Interviewer: The target is N-(5'-phosphoribosyl)anthranilate isomerase from Secundilactobacillus, possibly a single domain of it, and the binder is a 64-residue minibinder.

Target sequence: MTQIKICGIRTSHDADVVNQTQPDFAGFVFAAGKHQIELAQAKRLRAEIDAQIPTVGVFVDAQLAEMVMAVDSGAINFVQLHGHESEGLVKQLQDHRIPVINMVGKQVRPTIAEYVMVDAGKGSGQQLNWSAIRPTNQSLVLAGGLNPTNLEQAIQTVHPDMIDLSSGVETDGEKDMVKLREVVTLAHKRS

Starting design: MSLEEFLEKFEDFLEFFEERLEESGSSSEEEASLYRQYFFFYRFYKRQFERFERREERRERRER

How does it sit?

Designer: Helix 2 supplies most of the interface. Its F40 and F44 rest against target residues including P54 and Y115, while Q37 hydrogen-bonds to target N77 and R51 pairs with target D161. On helix 1, D12 and F16 meet target R97. All structures and binding effects here are computed, and none has been tested experimentally.

Interviewer: What does Q37E/F41Q/R47Q do to the binder?

Designer: It gives a large predicted loss. In the starting baseline, Q37 hydrogen-bonds to target N77, F41 lies against target R97, and R47 bonds to target Q3. The variant has no reliable placement, and the mutations' effects cannot be separated.

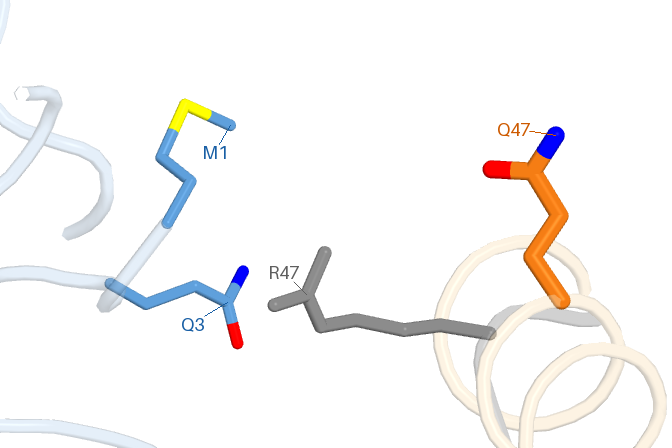
R47Q overlaid on the baseline pose near target M1 and Q3, with the old side chain gray, the new one orange and target residues blue. Only one of the repeated predictions is pictured each time, with dashes for its possible hydrogen bonds; the description keeps to bonds found in a majority of the models.

Interviewer: And F10L, on helix 1?

Designer: It outperforms in silico and becomes the baseline. Neither side chain touches the target consistently, so contacts don't explain the gain.

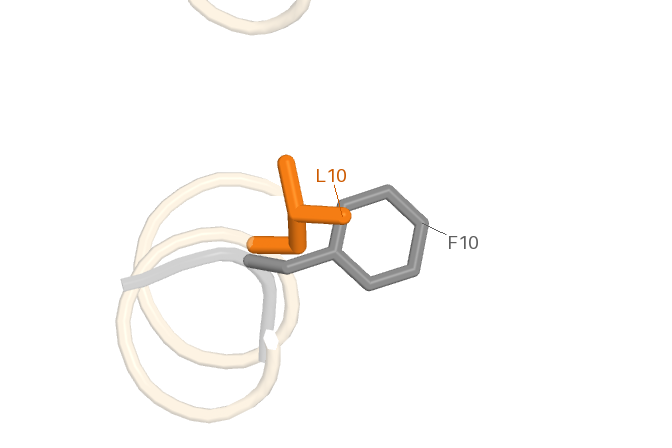
F10L, with no target residue near enough to draw.

Interviewer: What about F40Y, on helix 2?

Designer: That is expected to be a weaker binder. Phenylalanine lies against target Q52, I53, P54 and N77. Tyrosine adds a hydrogen bond to the target's A51 backbone but leaves Q52, and binder R36 loses its contact with A51. The added hydroxyl may disturb more than it repays.

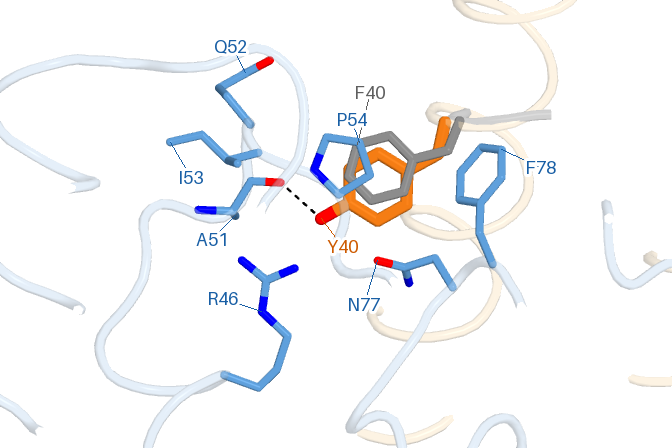
F40Y among target A51, Q52, I53, P54 and N77.

Interviewer: How does F41Q fare alone?

Designer: It is much less likely to bind, by the model, and has no dependable pose. F41 makes no lasting target contact in this baseline, so the cause is unclear. The ring may support the binder's own packing in this setting.

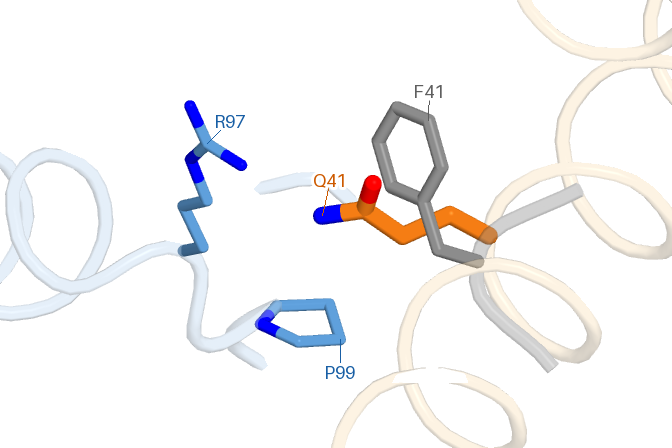
F41Q near target R97 and P99.

Interviewer: What happens with R51S?

Designer: A predicted loss. Arginine reaches the backbone of target N137 and Q138, bonds to S139 and forms a salt bridge with D161. Serine keeps only a hydrogen bond to D161, which suggests that both length and charge matter here.

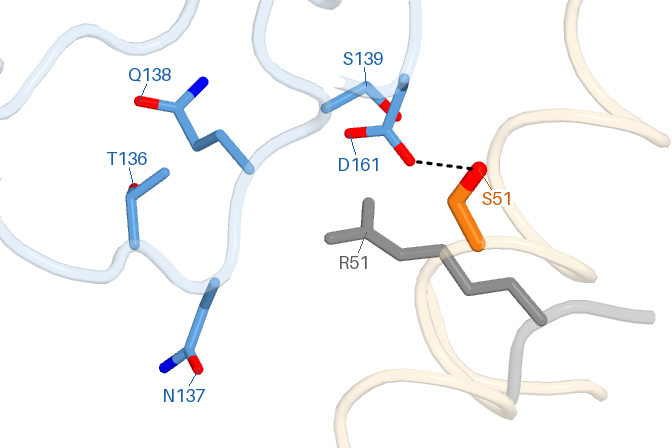
R51S beside target N137, Q138, S139 and D161.

Interviewer: And F16K?

Designer: It underperforms badly in silico, with no trustworthy placement. F16 rests on target H96 and R97. Lysine removes that flat surface and would put a positive charge beside an arginine, a plausible source of trouble.

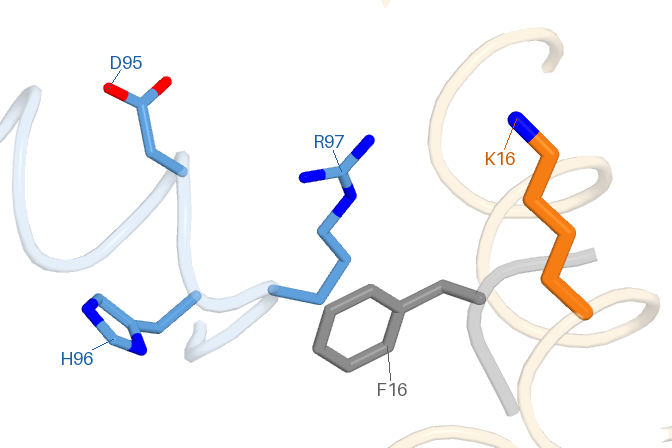
F16K overlaid on the baseline pose near target H96 and R97.

Interviewer: What comes of L3Q/F13W/F40I/R47H?

Designer: A large predicted gain, and a new baseline. Where F13 meets only target R97, the broader tryptophan covers Q94, R97, I98 and P99. I40 keeps target P54 and N77, H47 keeps the bond to target Q3, and the binder's own Q3 grazes target N137. Binder K9 gains a salt bridge to target E114, though D12 loses its bridge and Q37 its hydrogen bonds. Tryptophan is an attractive explanation, but its effect isn't isolated.

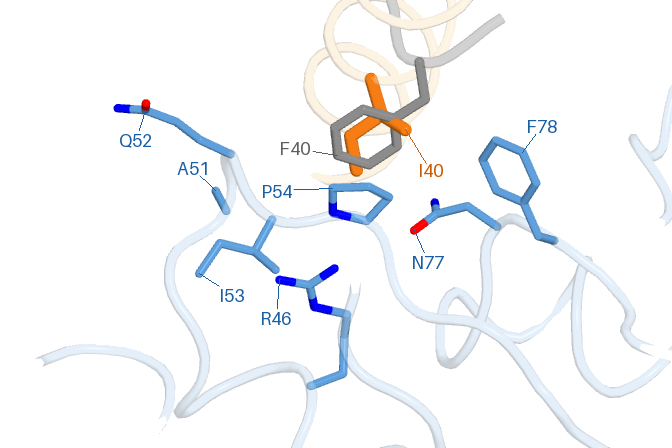
F40I near target Q52, I53, P54 and N77.

Interviewer: How about F16R?

Designer: This is expected to be a far weaker binder. The ring that lies on target R97 is gone, and no convincing pose emerges. As with lysine, lost packing and charge repulsion are likely causes.

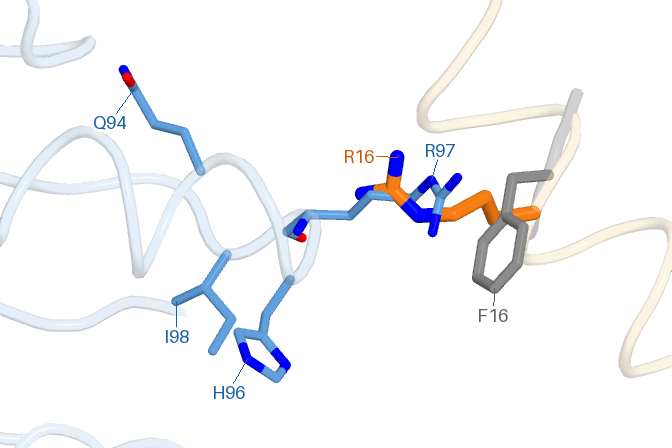
F16R overlaid on the baseline pose near target H96 and R97.

Interviewer: And K9R/W13Y/F41Q/Y42K?

Designer: The variant is more likely to bind, by the model, and takes over as baseline. R9 retains the salt bridge to target E114 and also reaches Q94 and the I112 backbone. Y13 gives up target I98 but hydrogen-bonds to E114. Position 42 stays off the interface. Where F41 only brushes target P99, Q41 packs against it and bonds to the R97 backbone. Binder D12 and Q37 also recover their bonds. Given its earlier loss, F41Q apparently depends on its surroundings.

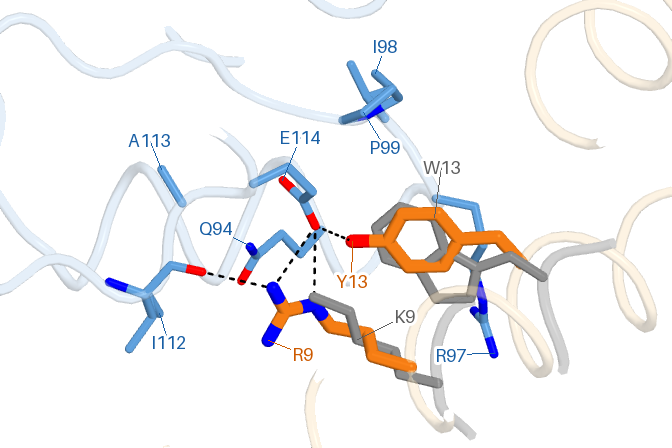
W13Y and K9R near target Q94, R97, P99, I112 and E114.

Interviewer: What does L10I/Y13K/F17V/I40N do?

Designer: It brings a large predicted loss, and the binder sits differently. K13 leaves the target patch around R97 for the Q52 backbone, while N40 moves from target P54 and N77 to Y115 and S139. I10 and V17 make no consistent contact. Removing so much nonpolar surface may unseat the original arrangement.

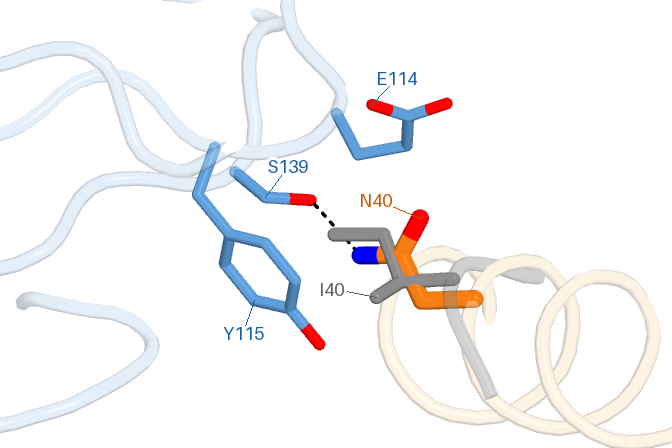
I40N near target E114, Y115 and S139, with the old binder overlaid on the new pose.

Interviewer: And M1R/R9H/L10N?

Designer: It underperforms heavily in silico and finds no reliable pose. M1 and L10 only skim the target, whereas R9 bonds to target I112 and E114. Histidine, shorter and mostly neutral, probably replaces it poorly, though the other mutations may contribute.

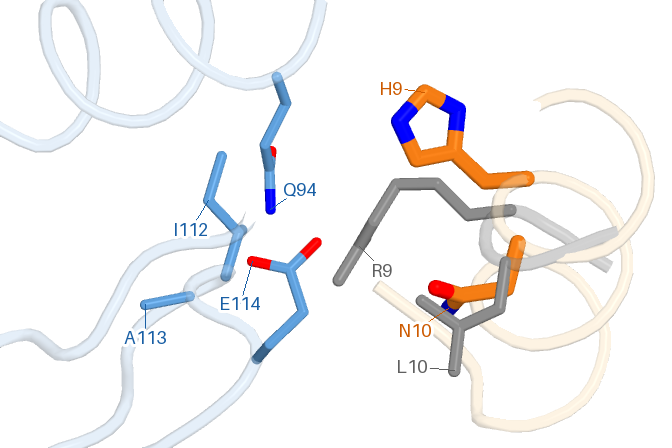
R9H and L10N near target Q94, I112, A113 and E114.

Interviewer: What about F6L/Q37R/R43L/R51K?

Designer: It is less likely to bind, by the model. L6 still touches target E114, and L43 settles against Q52. R37 abandons target N77 for a salt bridge with D72 and bonds to the H96 and R97 backbone. K51 keeps the bridge to target D161 but loses arginine's backbone bonds. The new contacts seemingly don't make up for the old.

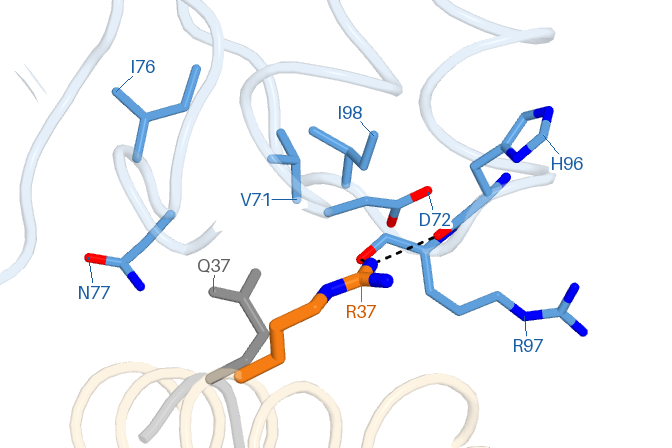
Q37R among target V71, D72, N77, H96 and R97.

Interviewer: How does R36E/Q48K/R55F fare?

Designer: It is expected to be a much weaker binder, with no credible placement. R36 sits near target R46, so reversing its charge looks appealing. But R36 also packs there and bonds to the target's G74 backbone, while Q48 and R55 bond to target S139 and N137. Any of these substitutions could be responsible.

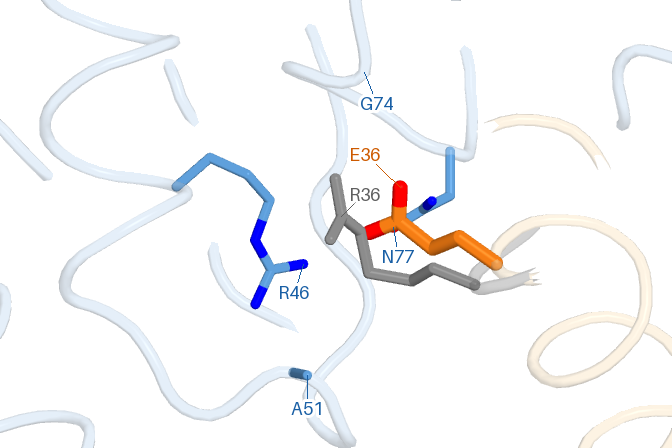
R36E near target R46, A51 and G74.

Interviewer: And F6R/Y13W/S33I?

Designer: A predicted gain, so these mutations enter the baseline. R6 exchanges packing on target E114 for hydrogen bonds to the T111 and A113 backbone. W13 gives up tyrosine's hydrogen bond but regains target I98, and I33 rests on target G74, which serine only grazes. Binder D12 loses its salt bridge. The credit belongs to the set.

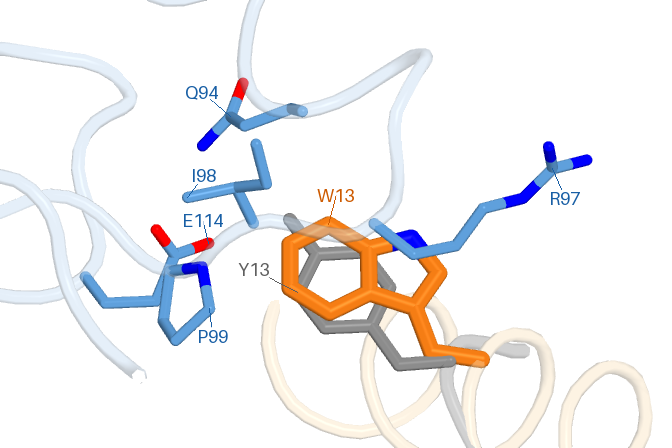
Y13W against target Q94, R97, I98, P99 and E114.

Interviewer: What happens with Q3E/F17Y/Q37A/F44M?

Designer: It underperforms by a wide margin in silico. E3 loses the bond to the target's N137 backbone, Y17 loosens its hold on target R97, and alanine cannot make Q37's bonds to target N77. M44 keeps phenylalanine's neighbors and adds target P99, so the contacts point more toward the other mutations, without proving it.

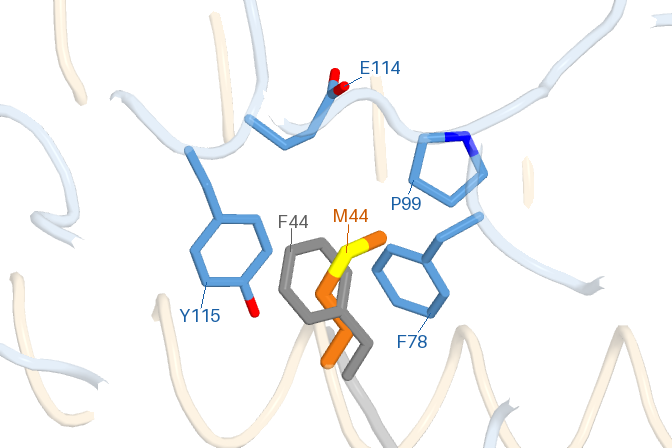
F44M beside target F78, P99, E114 and Y115.

Interviewer: And R6K/R9N/F16M/Q48P?

Designer: It is far less likely to bind, by the model, and no pose is dependable. The mutations replace the arginines that bond along target T111 to E114, the ring on R97, and the glutamine that bonds to S139. Proline may also distort helix 2.

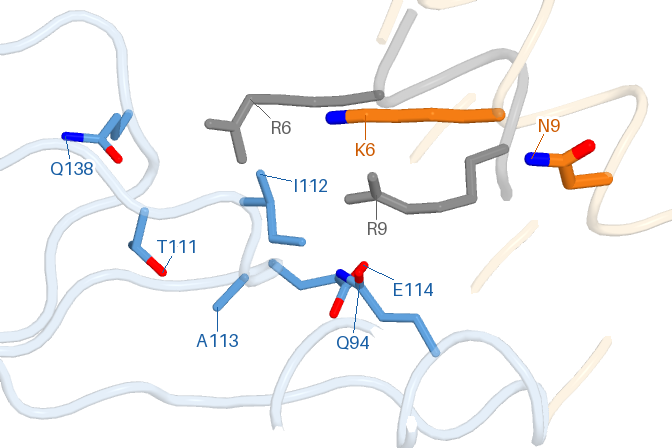
R6K and R9N overlaid on the baseline pose near target T111, I112, A113 and E114.

Interviewer: What does L10I do alone?

Designer: It is a predicted tie, and the baseline keeps leucine. Leucine's faint touch on target E114 disappears, as does binder Q41's packing on target P99, apparently at little cost.

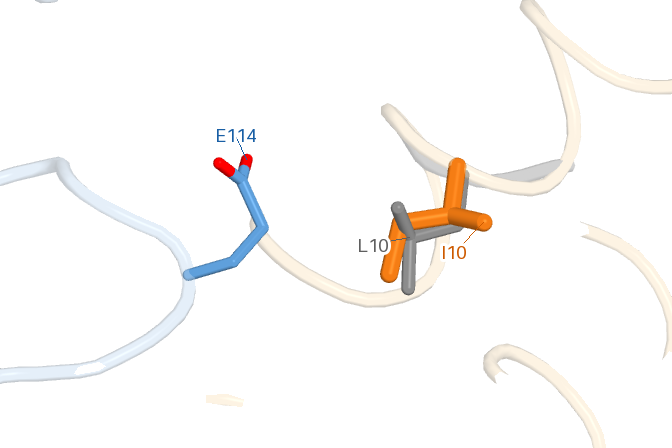
L10I near target E114.

Interviewer: Which design comes out best overall?

Designer: The one carrying L3Q/F6R/K9R/F10L/F13W/S33I/F40I/F41Q/Y42K/R47H. It is expected to be a much stronger binder than the start, and its interface is modeled with confidence.

Final design: MSQEERLERLEDWLEFFEERLEESGSSSEEEAILYRQYFIQKRFYKHQFERFERREERRERRER

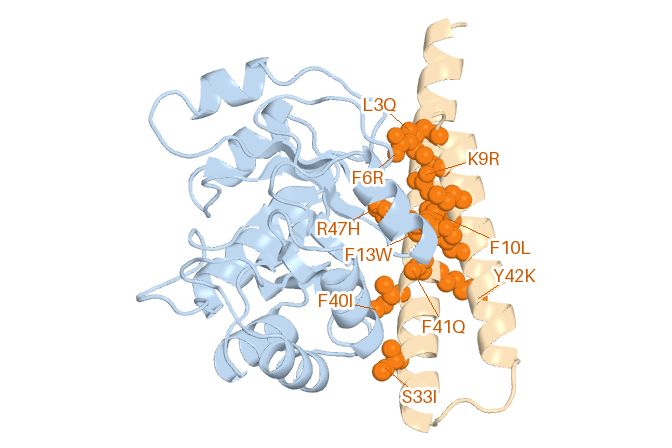
The final complex, with the target pale blue, the binder pale orange and side chains that differ from the start as orange spheres.

Interviewer: What does this target want from a binder?

Designer: On helix 1, the predictions favor aromatic residues around target R97: a broad ring at 13, with F16 and F17 alongside. They also favor arginines at 6 and 9, reaching the target's backbone from T111 to A113 and the charge of E114.

On helix 2, they favor nonpolar side chains at 40, against target P54, and at 44, against F78 and Y115. Glutamines at 37 and 48 bond to target N77 and S139, and R51 spans the N137 and Q138 backbone and D161. Many of these preferences come from combined mutations, so they are tentative individually.

The clearest things to avoid are a positive charge at 16, tyrosine at 40 and a short serine at 51. Glutamine at 41 is favored only in combination with other changes.